# Shaping a minibinder for ArsD

This site on ArsD, the arsenical resistance operon repressor from Enterococcus, poses a mixed chemical problem. A binder must pair with the backbone of an exposed strand while accommodating the hydrophobic and charged side chains of neighboring helices.

Target sequence: MIISYYVFDQIDDEELFIFKSLHEDFATKEFYNRTNVKKLETNLFILSNSIKPFIENSEIFELLRREDIKSLPIIEIDKQIVKIGNYLSLEELSELTGIGMSVQRKD

Starting 80-residue binder: SFRARLEALREKWRRKVDERFSSPEERRLRKAQVDLIVDKVERLGPAFRAGELEPGGRTVIFYPKGFEELAEELAAIEAQ

Structure prediction before any mutation:
């Protein structure tokens, strides 16, 4: 399973932070890959850093051409768009991956 | 101490894996999951307790489904 986030910029959003945390946690993904039939891969593409991934995906590029940055974030699962204009929630991401997730904060 | 409390949780949850799963291979894999979670919290150590994490003072703990209570117990250690 390949989860790809196409985002405009890195903003202070908790749902984006959750995905970034998963994306950066190689140990968790390696463990998932040992326990599941399909490997989990994650991609984070940031338009303000590089346009290249957005141009190379024709479906994403056409959507941006028509709807502009209002279409972002765009989320693909196995090369199929599943969300436009919104991030996946903690619950959605947890259900898709089979990985439990808990946000811990300082009061 | 913080480390002693983490080790107590590690042992508690490794024992719960034996109660919840009967397959030796699945027990081994699930115990490895418990160890990964606890090792992550141990590595964060004082930063996790002091709230000197990322800007905004937060982190995400990833855990196997069915281990929600472990995640809550780890959060309780942070508060002390």
């Amino acid at each position: 399973m390949i989860i790809s986030y196409y985002v405009f910029d890195q903003i202070d959003d908790e749902e984006l932070f959750i995905f970034k945390s998963l994306h950066e946690d190689f140990a968790t993904k390696e463990f998932y890959n040992r326990t599941n039939v399909k490997k989990l891969e994650t991609n984070l593409f940031i338009l303000s850093n590089s346009i290249k991934p957005f141009i190379e995906n024709s479906e994403i590029f056409e959507l941006l051409r028509r709807e502009d940055i209002k279409s972002l974030p765009i989320i693909e699962i196995d090369k199929q768009i599943v969300k436009i204009g919104n991030y996946l929630s903690l619950e959605e991401l947890s259900e898709l991956t089979g990985i439990g997730m808990s946000v811990q904060r300082k009061d | 101490s913080f480390r002693a409390r983490l080790e107590a949780l590690r042992e508690k949850w490794r024992r719960k894996v034996d109660e919840r799963f009967s397959s030796p291979e699945e027990r081994r894999l699930r115990k490895a999951q418990v160890d990964l979670i606890v090792d992550k919290v141990e590595r964060l150590g004082p930063a996790f307790r002091a709230g000197e994490l990322e800007p905004g003072g937060r982190t995400v703990i990833f855990y196997p489904k069915g281990f929600e209570e472990l995640a809550e117990e780890l959060a309780a250690i942070e508060a002390q």

The binder's strand runs along target G100 to Q104, and its second helix lies against target A27 and F31. All structures and binding effects here are computed estimates, not measurements.

Each round modifies the baseline, meaning the best design so far. Residues belong to the binder unless marked as the target's.

## Round 1

Problem: What does R30Y, in the second helix, do?

Solution: It ranks far better and becomes the baseline. R30 has no steady target contact, whereas Y30 rests against target F31, as P64 now does too. An aromatic ring plausibly covers this hydrophobic spot well enough to outweigh losses elsewhere, including K40's salt bridge to target D25.

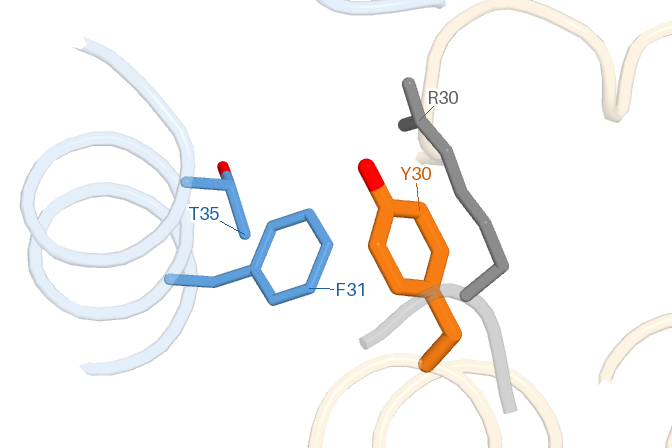
R30Y beside target F31 and T35, with the old side chain gray, the new one orange and target residues blue. The close-ups each come from a single predicted structure, whose polar contacts are dashed; the discussion ignores those that don't recur across predictions.

## Round 2

Problem: Does adding a charge to the second helix with Q33E matter?

Solution: The ranking is about the same, so the baseline stays. Both side chains lie against target F31, suggesting that their similar shape matters more than charge.

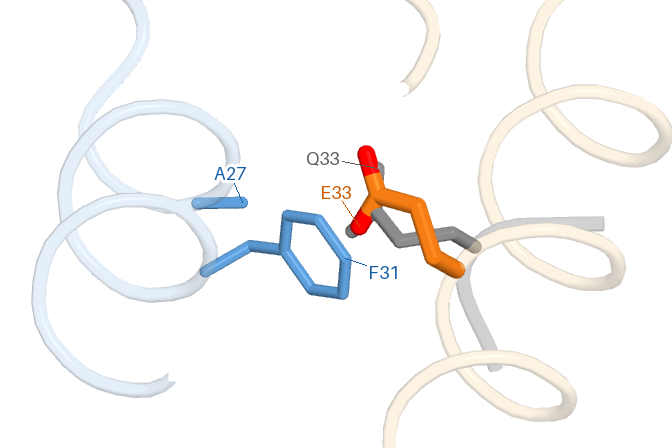
Q33E with target A27 and F31.

## Round 3

Problem: How does L53Y/E78D, in a loop and the third helix, fare?

Solution: Predicted affinity is essentially unchanged, and neither mutation is kept. L53 has no steady partner, and Y53 only grazes target K106 and D107. Shortening E78 removes a marginal contact with target Q104, so little is gained or lost.

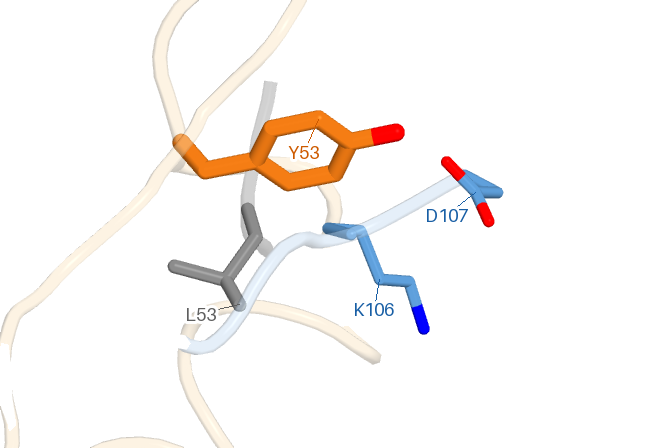
L53Y with target K106 and D107.

## Round 4

Problem: What follows from making two helix positions nonpolar with Q33L/E78A?

Solution: The pair is predicted to weaken binding greatly. L33 still meets target F31, but P64 no longer does, and A78 loses the glutamate's faint contact with target Q104. Either mutation could be responsible.

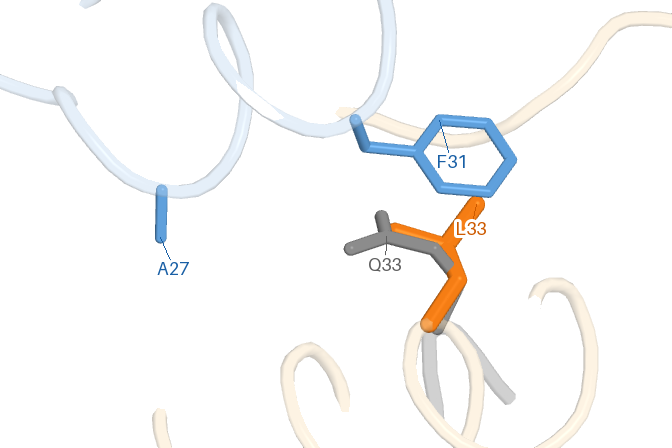
Q33L with target A27 and F31.

## Round 5

Problem: What do the aromatic rings of L29Y/R58W bring to the second helix and strand?

Solution: The variant ranks far worse. Y29 retains leucine's contacts, reaches target T35 and hydrogen-bonds to the backbone of target F31. W58 spreads over target residues including F17 and V103 but loses arginine's salt bridge to target D12. That lost charge pairing may outweigh the extra packing, though neither mutation is isolated.

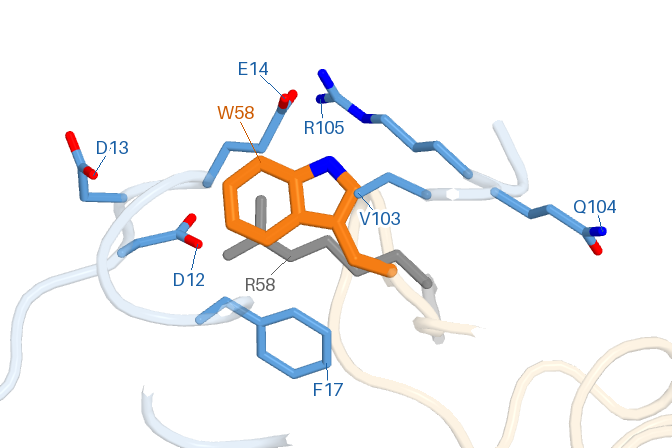
R58W with target D12, E14, F17, V103 and R105.

## Round 6

Problem: How does L29Y/Q33Y, on successive turns of the second helix, compare?

Solution: It is expected to reduce affinity. Y29 again bonds to the backbone of target F31, and Y33 touches that residue as glutamine did. However, Y30 and P64 both lose contact with it, suggesting that the new rings displace existing partners.

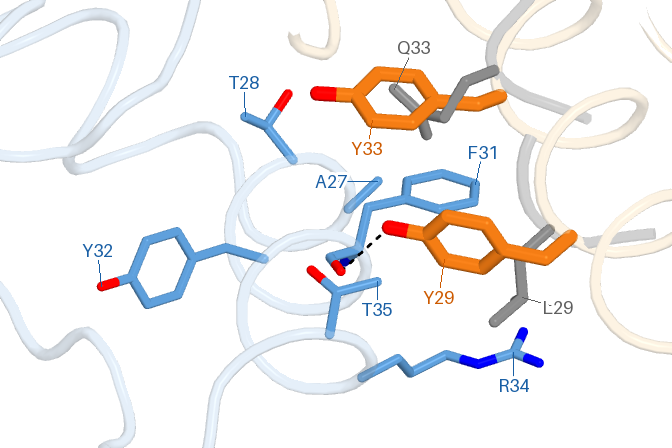
L29Y/Q33Y with target T28, F31, R34 and T35.

## Round 7

Problem: What is the effect of T59L in the strand?

Solution: It is predicted to bind much more tightly and joins R30Y in the baseline. Both residues pair with target Q104 through the backbone and pack against it. Elsewhere, L36, P55 and A75 gain contacts with target A27, F17 and Q104, respectively, while V60 and I61 lose some packing. Leucine may reseat the binder, since its own contacts do not explain the gain.

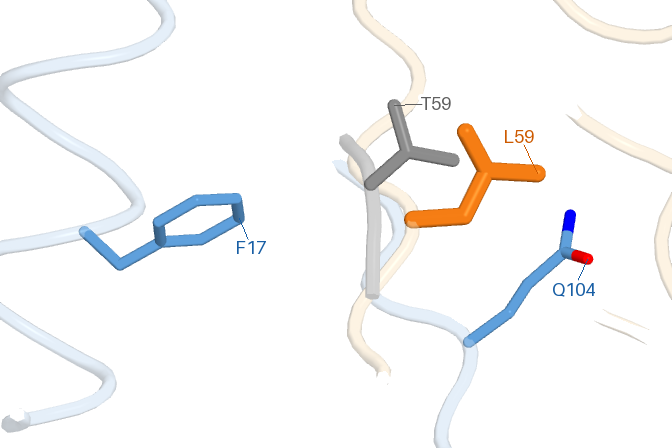
T59L with target F17 and Q104.

## Round 8

Problem: What happens when Y30V puts a small hydrophobic residue in the second helix?

Solution: The calculation strongly disfavors it. Valine loses tyrosine's contact with target F31, and L59 and E78 stop packing against target Q104. Hydrophobicity without reach appears insufficient here.

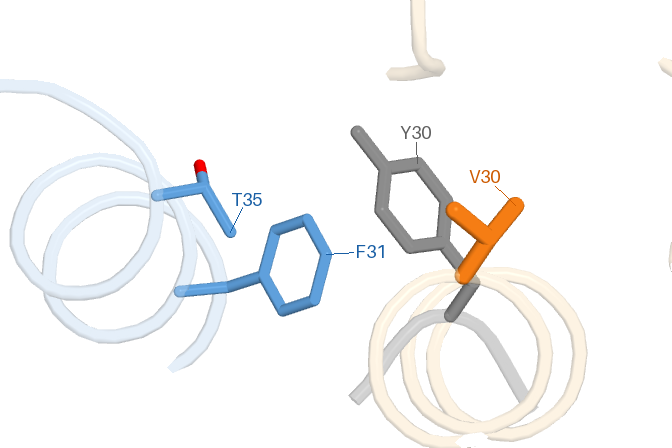
Y30V with target F31 and T35.

## Round 9

Problem: How does R43A/F67Q, in the second helix and a loop, rank?

Solution: It ranks far worse. Neither original residue steadily touches the target, yet the variant cannot be placed reliably against it. Contacts offer no explanation, though one or both residues may support the binder's fold.

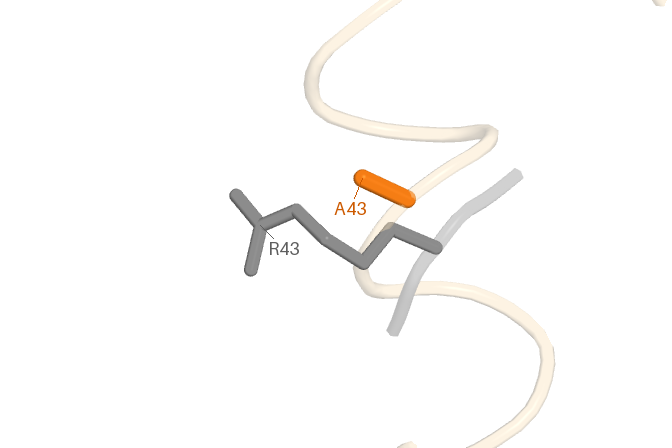
R43A, with no target residue near enough to show.

## Round 10

Problem: What does P64R do in the loop after the strand?

Solution: It is expected to reduce affinity sharply. Proline rests on target F31, whereas arginine makes hydrogen bonds with target Y32 and T35. Y30 also leaves target F31, and R58 loses its salt bridge to target E14. The new polar contacts apparently cannot repay these losses.

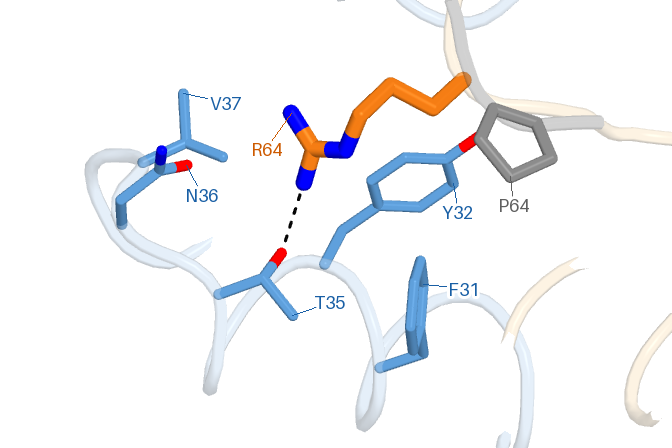
P64R with target F31, Y32 and T35.

## Round 11

Problem: What results from shortening two helix side chains with L36A/E78D?

Solution: The pair is predicted to strengthen binding, and both mutations enter the baseline. A36 only brushes target A27, where leucine packed, while D78 adds a hydrogen bond to its contact with target Q104. K40 regains its salt bridge to target D25, and V60 its contact with target I18. E78D brings no gain alongside L53Y in round 3, so the benefit may depend on L36A or the changed surroundings.

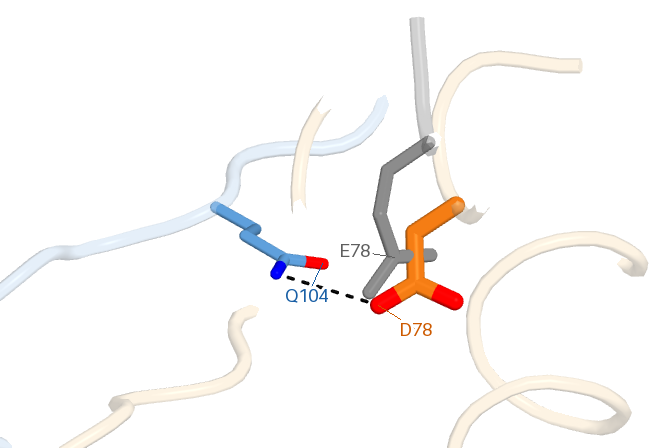
E78D with target Q104.

## Round 12

Problem: Does enlarging the ring with Y30W change the picture?

Solution: Predicted binding holds level, and Y30 stays. Tryptophan likewise covers target F31, although Q33 loses a hydrogen bond to target T28. Either large aromatic seems to supply what arginine and valine lack.

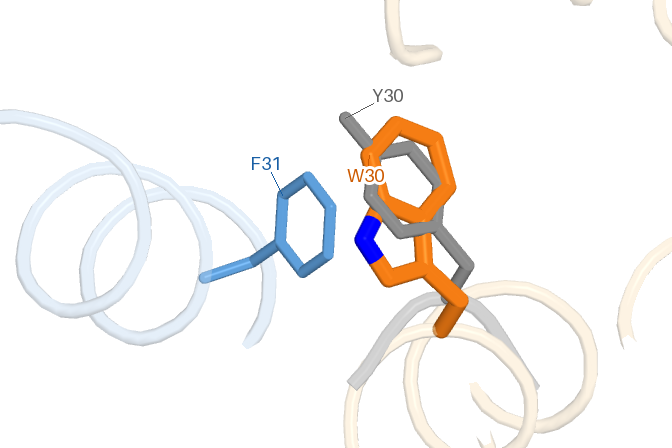
Y30W with target F31.

## Round 13

Problem: How does Q33F/Y63L, adding a ring to the second helix and removing one from the strand, fare?

Solution: It is predicted to bind more weakly. F33 replaces the hydrogen bond to target T28 with packing, and P64 loses target F31. L63 preserves backbone pairing with target G100 but lacks tyrosine's contacts with target M101 and S102. Both crowding and reduced strand coverage could contribute.

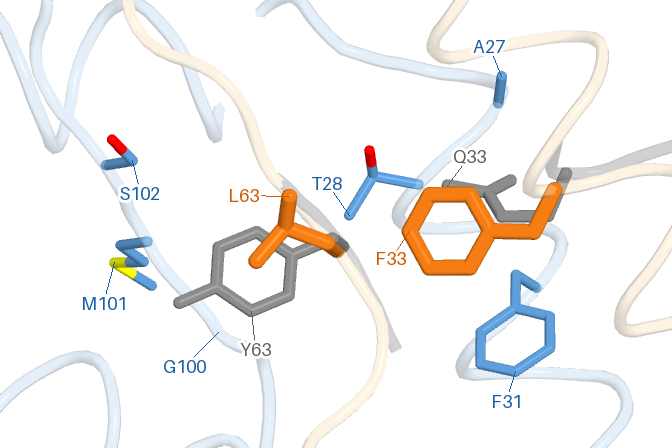
Q33F/Y63L with target T28, F31, G100, M101 and S102.

## Round 14

Problem: What is expected of F48Y/R58H, in the second helix and strand?

Solution: The calculation disfavors it. Y48 adds hydrogen bonds to the target backbone from Q104 to K106, but G57 loses its pairing with target K106. H58 stays against target E14 and F17 without arginine's salt bridges to target D12 and E14. Short, mostly neutral histidine probably suits this acidic patch poorly, though Y48 may share the cost.

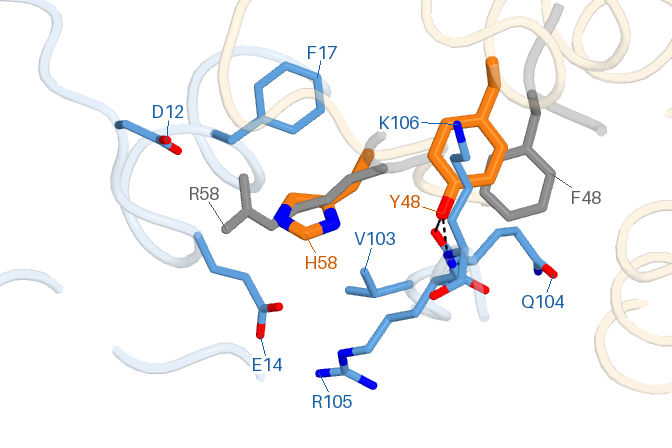
F48Y/R58H with target D12, E14, F17 and Q104 to K106.

## Round 15

Problem: How does R58K/L74F, in the strand and third helix, compare?

Solution: It ranks worse. Position 74 only skims target Q104 with either side chain. K58 keeps the positive charge and packing but loses the salt bridges to target D12 and E14. Arginine's broad guanidinium group may therefore matter, although L74F cannot be ruled out.

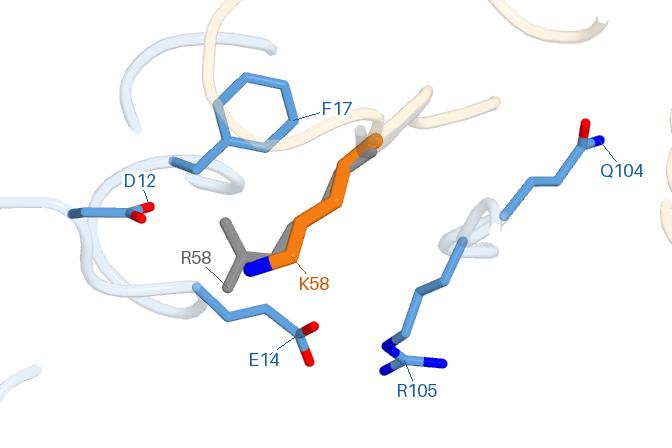
R58K with target D12, E14 and F17.

## Round 16

Problem: What happens when F48Q exchanges a ring in the second helix for an amide?

Solution: It is predicted to weaken binding. Phenylalanine lies along target Q104, R105 and K106, which glutamine scarcely reaches. L59's packing and D78's hydrogen bond with target Q104 also disappear, suggesting that the ring helps organize this region.

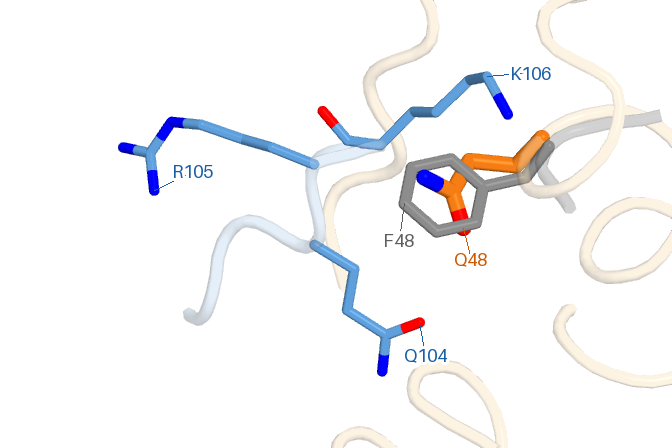
F48Q with target Q104, R105 and K106.

## Round 17

Problem: How does the polar ring introduced by Q33H perform?

Solution: It ranks about even with the baseline and is not kept. Histidine maintains contact with target F31 and packs against target T28 in place of glutamine's hydrogen bond, apparently a fair exchange.

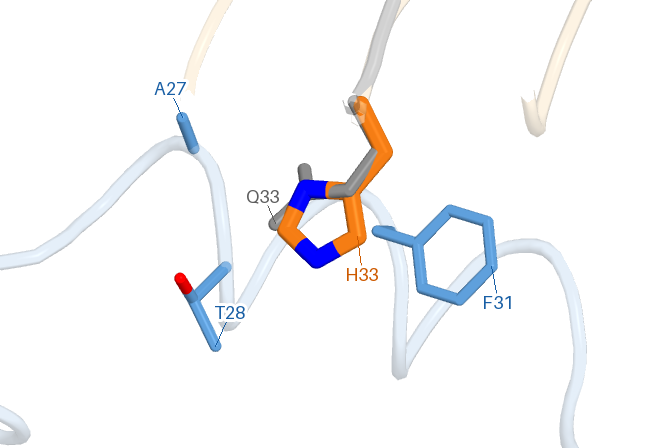
Q33H with target A27, T28 and F31.

## Round 18

Problem: What does removing that side chain with Q33G do?

Solution: It is expected to reduce affinity. Glycine loses the hydrogen bond to target T28 and nearly all contact with target F31. Its flexibility may also destabilize the helix.

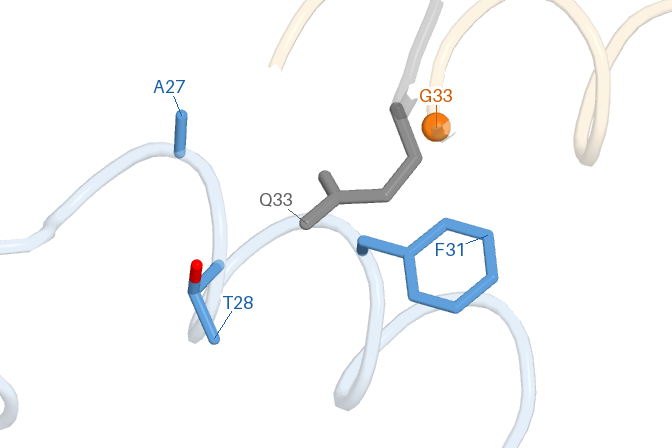
Q33G with target A27, T28 and F31.

## Round 19

Problem: Where does Q33N, with its shorter amide, rank?

Solution: It ranks about the same, and Q33 stays. Asparagine loses the hydrogen bond to target T28 but still meets target F31. As with histidine, that bond seems dispensable when the packing survives.

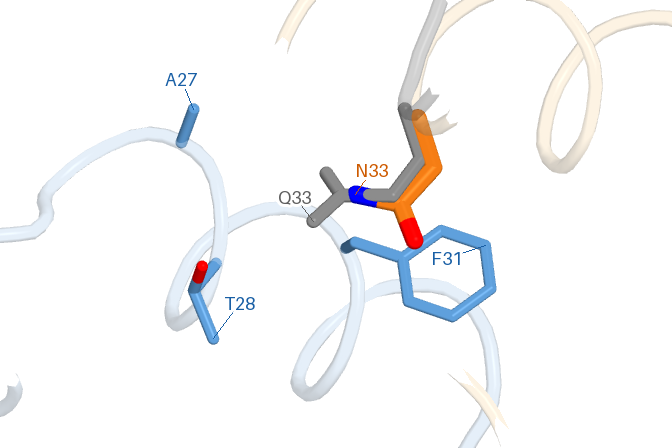
Q33N with target A27, T28 and F31.

## What the target wants

The best design carries R30Y/L36A/T59L/E78D. It ranks far better than the start, and its interface is predicted with confidence.

Final sequence: SFRARLEALREKWRRKVDERFSSPEERRLYKAQVDAIVDKVERLGPAFRAGELEPGGRLVIFYPKGFEELAEELAAIDAQ

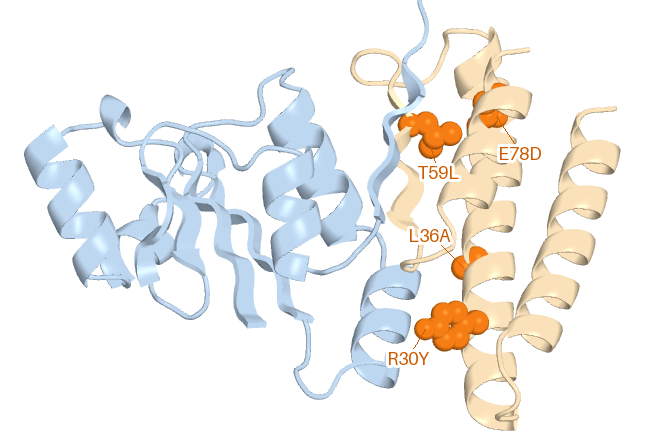
The final complex, with the target pale blue, the binder pale orange and the side chains of R30Y/L36A/T59L/E78D as orange spheres.

The predictions favor a binder that pairs with the target's strand and the adjoining loop through the backbones of G57, L59, I61 and Y63. V60 and F62, never varied here, face the target helix bearing F17, I18 and L22. Around target Q104, the favored side chains are leucine at 59 and phenylalanine at 48, plus aspartate at 78 when accompanied by alanine at 36.

At target F31, the calculation prefers a large aromatic at 30, proline at 64 and a medium-sized polar residue at 33. Paired mutations also point, less firmly, to keeping arginine at 58 for target D12 and E14, leucine at 29 and tyrosine at 63.

The predictions argue against glycine at 33 and against replacing R43 and F67 together. Leucine, phenylalanine and tyrosine at 33 appear only in disfavored pairs. Above all, they discourage adding hydrogen bonds or bulk at the expense of existing packing on target F31 or the salt bridges of R58.